Client: What surface does this nanobody cover? The target is a DNA-binding PadR family transcriptional regulator from Streptosporangiales.

Target: MTDQMLSVLSVLLVCAGSEKGRYGQAIAAATALRTGTVYPILIRFERAGWVTSRWEERDDPSESRDSGALRKYYKLTPEGRERARDALTRREEELAKAVSSLRLVLPPGSVLGQ

Starting nanobody: EVQLVESGGGLVQAGGSLRLFCAASGFELFAIVMAWLRQAPGKRREWVALISYLGSTVYADSVKDRFTISRDNAKNTVSLQMNSLKPEDTAIYFCARVRSFGIALWGQGTQVTVSS

Backbone model:
Amino acid sequence: MTDQMLSVLSVLLVCAGSEKGRYGQAIAAATALRTGTVYPILIRFERAGWVTSRWEERDDPSESRDSGALRKYYKLTPEGRERARDALTRREEELAKAVSSLRLVLPPGSVLGQ
Amino acid sequence: EVQLVESGGGLVQAGGSLRLFCAASGFELFAIVMAWLRQAPGKRREWVALISYLGSTVYADSVKDRFTISRDNAKNTVSLQMNSLKPEDTAIYFCARVRSFGIALWGQGTQVTVSS
Repeated sequence: MTDQMLSVLSVLLVCAGSEKGRYGQAIAAATALRTGTVYPILIRFERAGWVTSRWEERDDPSESRDSGALRKYYKLTPEGRERARDALTRREEELAKAVSSLRLVLPPGSVLGQ
Repeated sequence: EVQLVESGGGLVQAGGSLRLFCAASGFELFAIVMAWLRQAPGKRREWVALISYLGSTVYADSVKDRFTISRDNAKNTVSLQMNSLKPEDTAIYFCARVRSFGIALWGQGTQVTVSS
């Protein structure tokens, strides 16, 4: 799983208590990813059953938008929440290993994290 | 505009404490892995502390139990509390956004000088 996919899962997991979920441009803003990156990730997660989507309801108090252009909101399914926590936990374990390796691998002349 | 800005550096006597701050704009800190690195005069940049997506922390052995990394999601800041400072902690300190074990973005740095 890529860092971009993990960032999207992290936003969705933080927002799991929100009744509305998050629409795609809000996820892109929170992750600093382009929408062209975020939407394929959301489609993949929806296809896997980790994410569901719903259209904004007509009487939503957010009305800066035209009446014909509803937002699509995304949220984690129960399985998706479990999978997101597992994936983020595995990533934390990988980071701990990589930090140890970086310390062992950073001799003079080595460049890491440019 | 996506950027990181460090602050809180300065001159402090050995045994003292200092708290560094890193403010992020253009993205949310809880969605990413953040780290503090430092570079002493004439030395390579070295890893200091890391905070992950779920708030787990990892420290370099040289700073363990003296330094504490934390994140304030409401203020969109990461901080580094530095206690029991030693002259060898003298360095420019950088906060950084970590991706795939590389640095995707970092700030301009803040100088910490520890005198004996």

Consultant: A mostly helical surface, formed by the target's N-terminal region and a long helix near its C-terminus, with hydrophobic patches among charged side chains. All structures and effects on binding here are computed, not measured. Numbering runs sequentially along each chain, without an antibody scheme.

Client: In CDR3, the binder's S100 hydrogen-bonds to target D3 through both backbone and side chain. What is the expected outcome of S to N at position 100?

Consultant: Probably improved binding, so this becomes the working design. N100 keeps only the backbone bond to D3, so the contacts don't explain the gain.

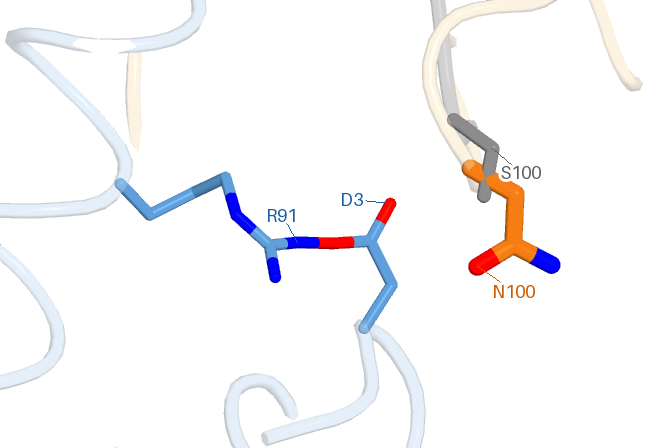
S to N at position 100 beside target D3 and R91, with the old side chain gray, the new one orange and target residues blue. These views use one predicted model apiece and draw its polar contacts as dashes; some don't hold up in repeat predictions, and the text doesn't count them.

Client: Its neighbor R99 grazes target D3 and L33. Does R to S at position 99 impair binding?

Consultant: Yes, the prediction is weaker, and the mutation is dropped. No reliable pose emerges. Losing a positive charge near acidic D3 might matter in this setting.

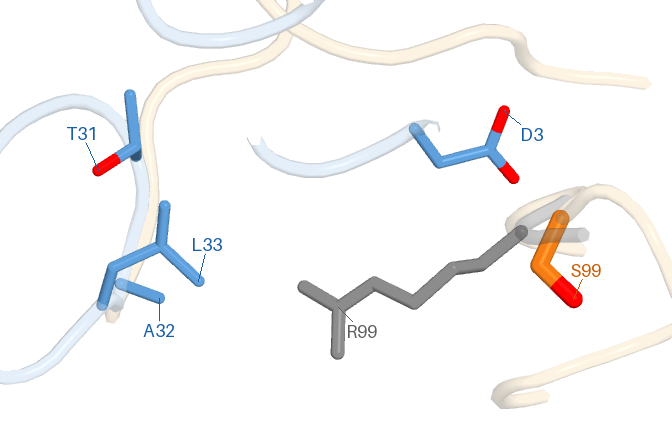
R to S at position 99, with target D3, T31 and L33.

Client: In CDR1, E28 rests on target A30 with a backbone-to-backbone hydrogen bond, and A31's backbone bonds to target S7. Would a design with E to P at position 28 and A to L at position 31 beat the working design?

Consultant: Probably not; it would fall far short, and its placement is uncertain. Proline cannot donate a backbone hydrogen bond, and leucine may crowd a close approach, but either could be responsible.

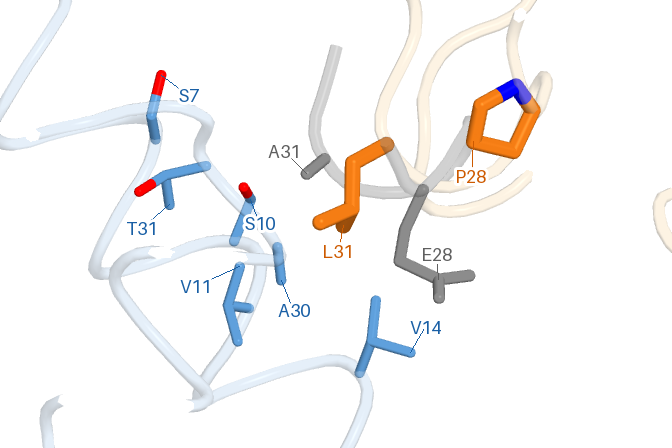
E to P at position 28 and A to L at position 31, with target S7, S10, A30 and T31.

Client: The binder's I103, in CDR3, lies against target L106. Which direction does binding move with I to V at position 103?

Consultant: It stays about flat in the prediction, so isoleucine remains. Valine makes no consistent target contact, and binder W47 leaves target V99, while binder Y53 gains packing on R91 and S56 a bond to E92. The L106 contact looks dispensable.

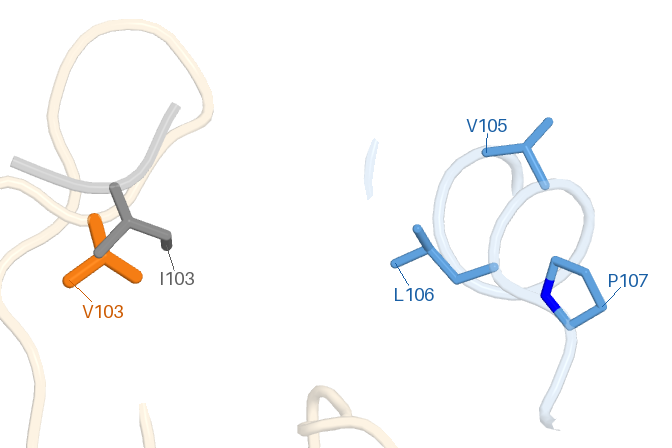
I to V at position 103, with target V105, L106 and P107.

Client: G55 in CDR2 brushes target E92, and F101 in CDR3 nestles among target R91, E94, L95, A98 and L104. What happens to affinity with G to K at position 55 and F to Y at position 101?

Consultant: Predicted affinity falls sharply, with no dependable pose, so neither is kept. A hydroxyl may be unwelcome in that largely nonpolar site, or the CDR2 turn may need glycine's flexibility. The pair can't separate these ideas.

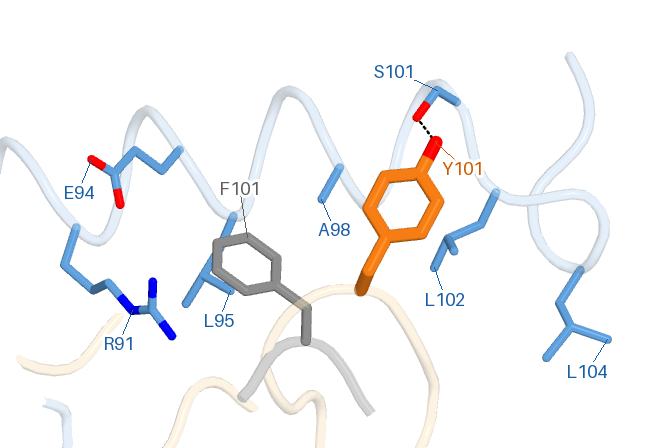
F to Y at position 101, with target R91, E94, L95, A98 and L104.

Client: The binder's N100 holds target D3 through its backbone. What should I expect from N to R at position 100?

Consultant: Probably much weaker binding, so asparagine stays. The model finds no convincing placement. Although D3 is acidic, target R91 is also nearby, and a long, positive side chain may be repelled or crowded there.

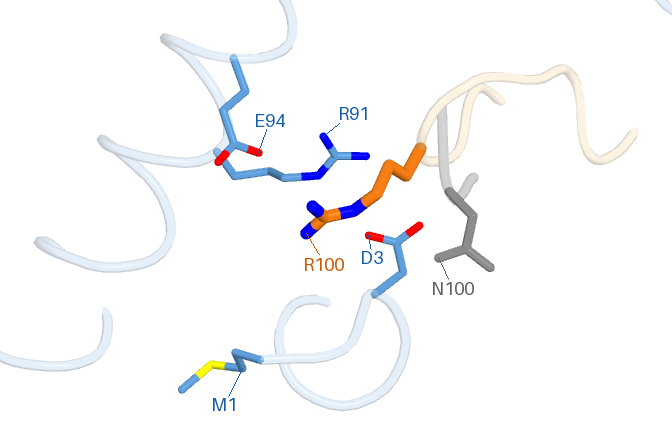
N to R at position 100, with target D3, R91 and E94.

Client: L50 in CDR2 makes only glancing contact with target V99. Does L to N at position 50 hurt binding?

Consultant: Yes, predicted binding suffers, and leucine stays. The pose is unresolved, but a polar amide plausibly fits poorly beside the target's hydrophobic L95 and V99.

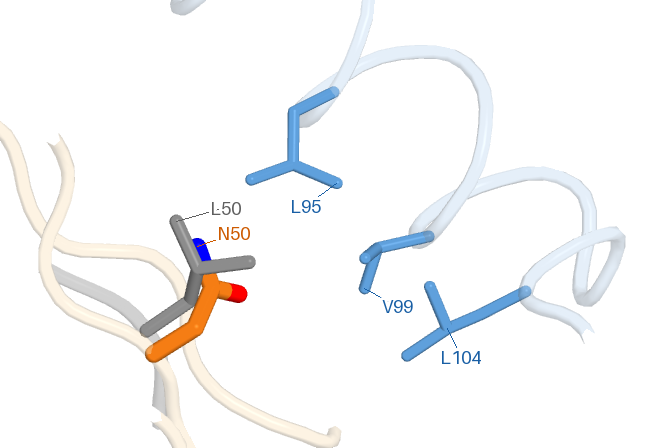
L to N at position 50, with target L95, V99 and L104.

Client: The binder's F27 skims target A29, A30 and A32. Its L54 presses on target L88 and E92, with a backbone bond to E92. Would F to Y at position 27 with L to F at position 54 outdo the working design?

Consultant: Probably not; it would trail by a wide margin, with no trustworthy pose. The ring at 54 may be too bulky against the helix, though the added hydroxyl at 27 could also cost something.

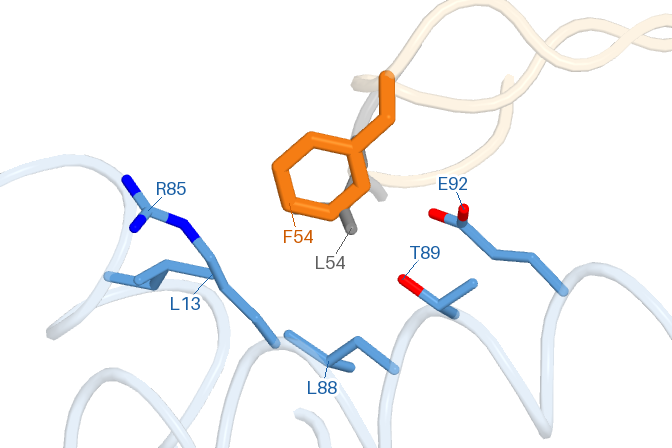
L to F at position 54, with target L88, T89 and E92.

Client: Binder R97 hydrogen-bonds to the backbone of target T31, and L54 still sits on L88 and E92. Which way does binding go with L to F at position 54 and R to K at position 97?

Consultant: Downward in the prediction, again without a settled pose, so both are discarded. Two losses cast suspicion on phenylalanine at 54, but it never appears alone, and lysine may not reproduce arginine's bond.

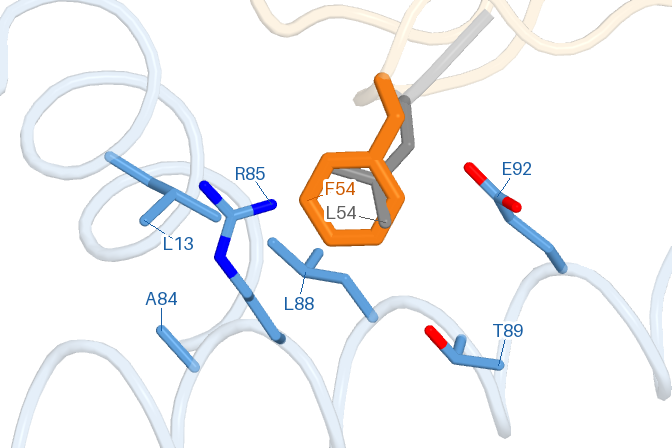
L to F at position 54, with target R85, L88, T89 and E92.

Client: G102 in CDR3 has no consistent contact with the target. What does G to Q at position 102 do to affinity?

Consultant: Computed affinity rises, and the mutation joins the working design. Glutamine makes no lasting contact either. Elsewhere, binder R45 reaches target L106 and the S110 backbone, and binder W106 meets S110, while R97 loses its T31 bond. The effect seems indirect, perhaps through a reshaped or stiffer CDR3.

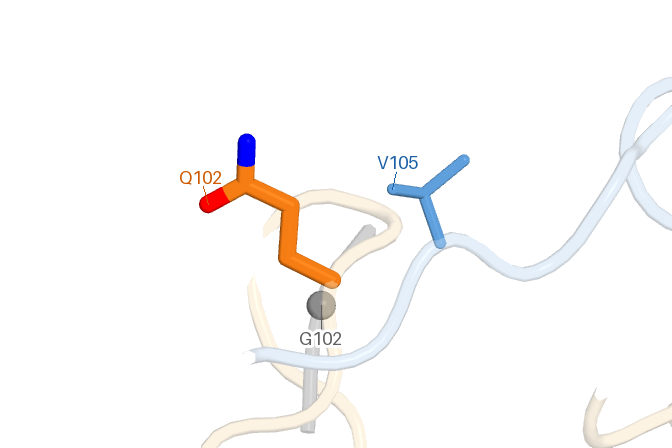
G to Q at position 102, with target V105.

Client: The binder's E28 has its packing and backbone bond with target A30. What is the likely outcome of E to I at position 28?

Consultant: Probably diminished binding, so glutamate stays. Isoleucine still touches A30, but the backbone bond disappears, as do those from binder F30, A31 and R45 to target S10, S7 and S110. Gains at binder W47, S56 and R97 apparently don't compensate. A branched, hydrophobic side chain may shift CDR1 out of position.

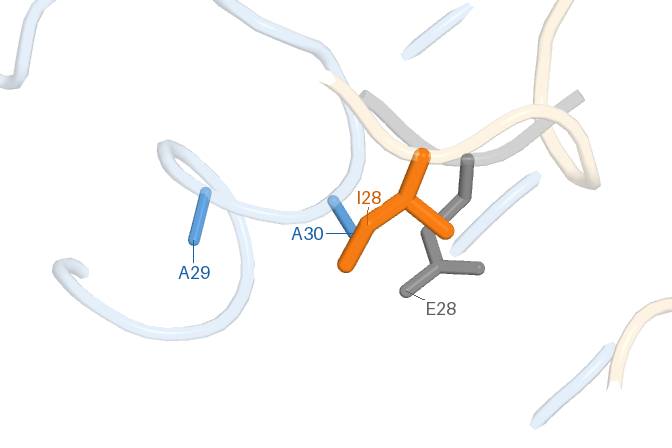
E to I at position 28, with target A29 and A30.

Client: Y53 in CDR2 hydrogen-bonds to target D3 and leans on L6, S10 and L88. Does Y to I at position 53 weaken binding?

Consultant: Yes, according to the model, so tyrosine stays. Isoleucine keeps S10 and L88 but loses D3 and L6, and binder F30's bond to S10 is among the contacts lost elsewhere. Tyrosine probably suits this spot because its ring spans two helices while its hydroxyl reaches the aspartate.

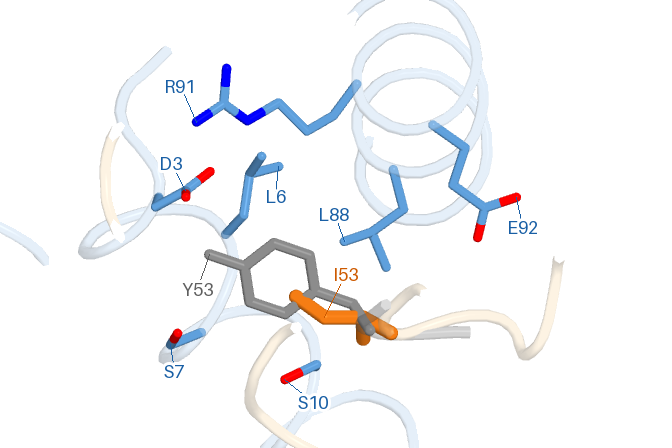
Y to I at position 53, with target D3, L6, S10 and L88.

Client: The binder's V58 sits against target A96 and V99, and its R99 lightly contacts target D3, T31 and L33. Would V to N at position 58 with R to S at position 99 beat the working design?

Consultant: Most likely, yes, and both carry forward. N58 keeps valine's contacts, and S99 brushes D3 and Q4. Binder Y53 gains R91 and R97 recovers its T31 bond, while R45 lets go of L106 and S110. Serine at 99 fares worse on its own in the earlier design, so its effect seems to depend on context, perhaps N58 or Q102.

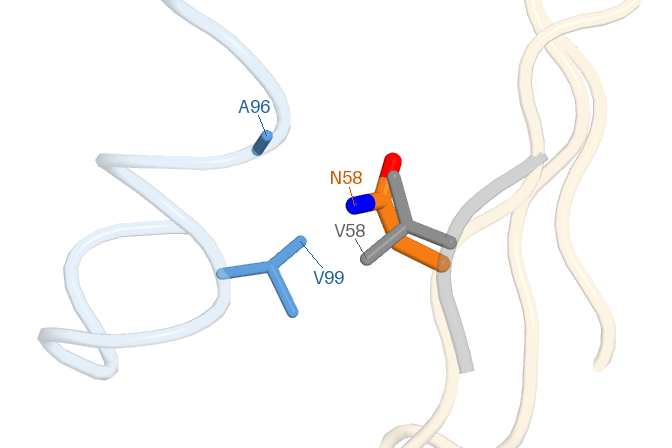
V to N at position 58, with target A96 and V99.

Client: Binder E28 holds target A30, while F30 covers target V11 and V14 and bonds to S10 through its backbone. Where does binding move with E to D at position 28 and F to Y at position 30?

Consultant: Essentially nowhere in the prediction, so neither is adopted. All those contacts persist, and binder A31 adds packing on target T31. Keeping an acid and an aromatic ring seems to preserve the seating of CDR1.

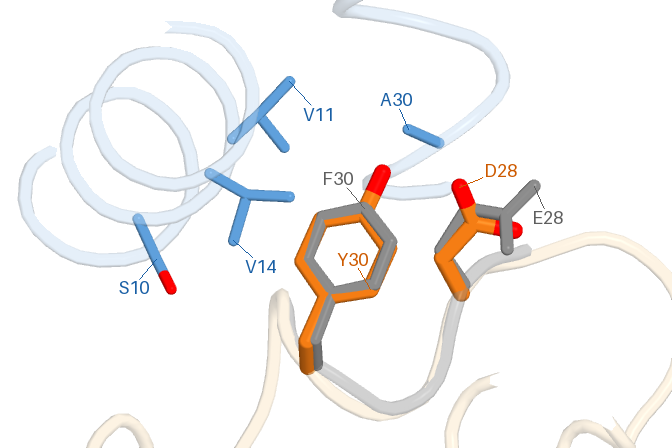
E to D at position 28 and F to Y at position 30, with target S10, V11, V14 and A30.

Client: I32 in CDR1 just reaches target S7, and S52 in CDR2 rests on target E92. What happens to affinity with I to A at position 32 and S to G at position 52?

Consultant: Predicted affinity rises substantially, and both enter the working design. The binder's A32 has no consistent contact, and G52 only grazes E92. However, its A31 now packs on target T31, L54 reaches T89, and the S56 backbone bonds to E92. Removing bulk may let the loops settle closer, though neither mutation can take sole credit.

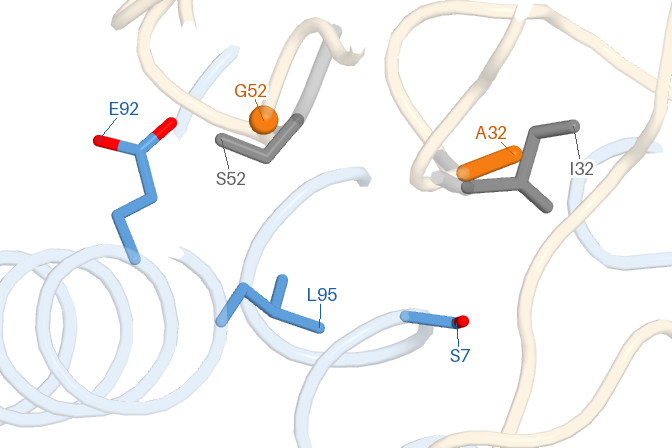
I to A at position 32 and S to G at position 52, with target S7, E92 and L95.

Client: The binder's N58 now touches target A96. What is expected from N to T at position 58?

Consultant: Probably unchanged binding, so asparagine remains. Threonine contacts both A96 and V99 to no evident benefit, suggesting that this position has some latitude.

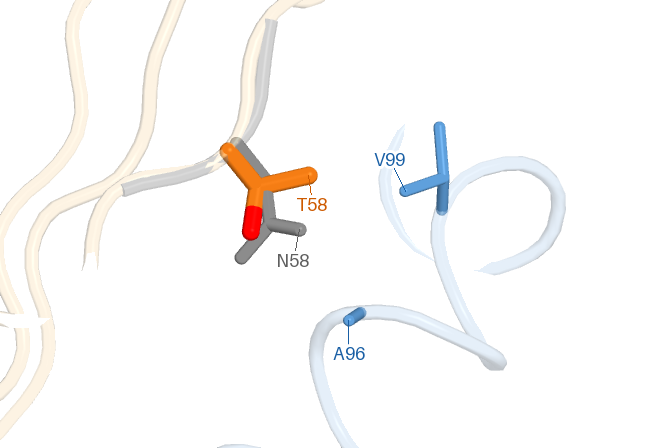
N to T at position 58, with target A96 and V99.

Client: Binder L50 now lies on target L95, and N100 hydrogen-bonds with target D3 and Q4. Do L to V at position 50 and N to E at position 100 impair binding?

Consultant: No; predicted binding is left intact, and the working design stands. Valine packs on V99 instead, keeping the site hydrophobic. Glutamate keeps the D3 bonds and touches T2, but loses Q4 and puts a like charge near D3. Gains and costs may cancel.

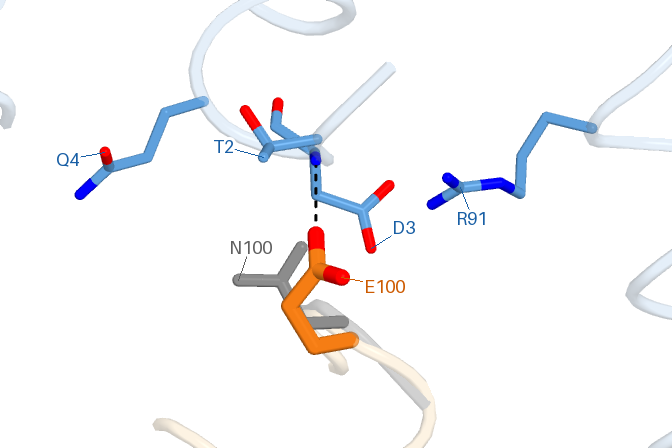
N to E at position 100, with target T2, D3, Q4 and R91.

Client: The binder's G52 and S99 make only light contact, with target E92 and D3 respectively. Would G to S at position 52 with S to A at position 99 beat the working design?

Consultant: Probably not; they'd be about even, so neither is kept. Serine packs on E92, and alanine still grazes D3. Binder Y53 and S56 lose their backbone bonds to E92, and L54 leaves T89. That hints that the earlier large gain owes more to alanine at 32, though the change at 99 clouds the comparison.

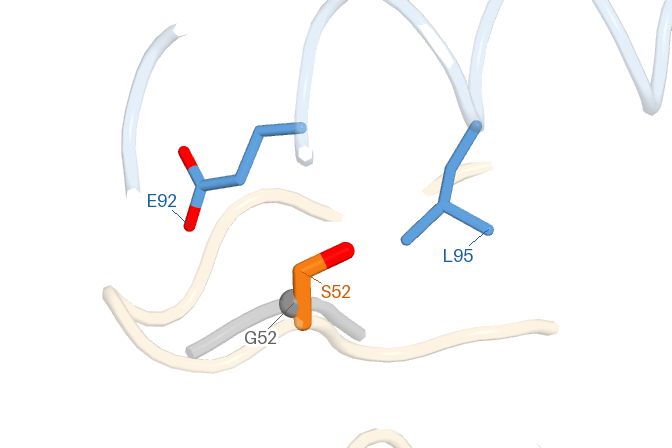
G to S at position 52, with target E92 and L95.

Client: Which design comes out best overall?

Consultant: The one carrying A32, G52, N58, S99, N100 and Q102. It is predicted to bind far better than the start, with a confidently modelled interface.

Its sequence: EVQLVESGGGLVQAGGSLRLFCAASGFELFAAVMAWLRQAPGKRREWVALIGYLGSTNYADSVKDRFTISRDNAKNTVSLQMNSLKPEDTAIYFCARVSNFQIALWGQGTQVTVSS

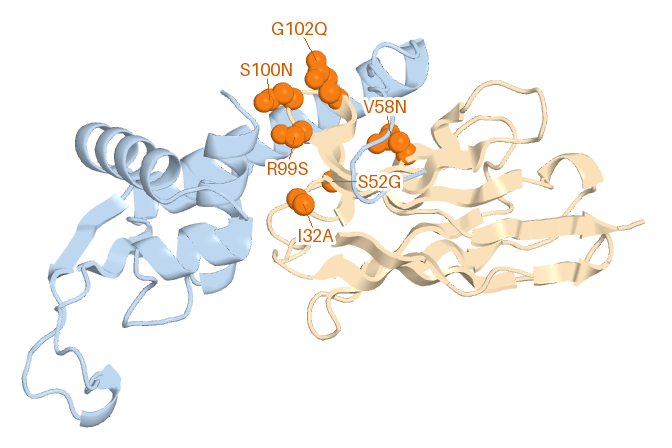
The whole final complex, with the target pale blue, the binder pale orange and side chains that differ from the start as orange spheres.

Client: What does this target want from a binder?

Consultant: The predictions favor a CDR1 that lays its backbone against target S7, S10 and A30, with an acid at 28, an aromatic at 30 over V11 and V14, and small residues at 31 and 32. In CDR2, they favor tyrosine at 53 bridging D3 and L88, leucine at 54, hydrogen bonds from this loop to E92, a small residue at 52 and a hydrophobic one at 50. In CDR3, the best design has R97 bonding to target T31, N100 holding D3 and Q4, and F101 on the patch around L95, supported indirectly by Q102.

They disfavor arginine at 100, asparagine at 50, and isoleucine at 28 or 53. Proline at 28, lysine at 97, and larger side chains at 27, 31, 54, 55 and 101 are also suspect, though that evidence comes only from paired mutations.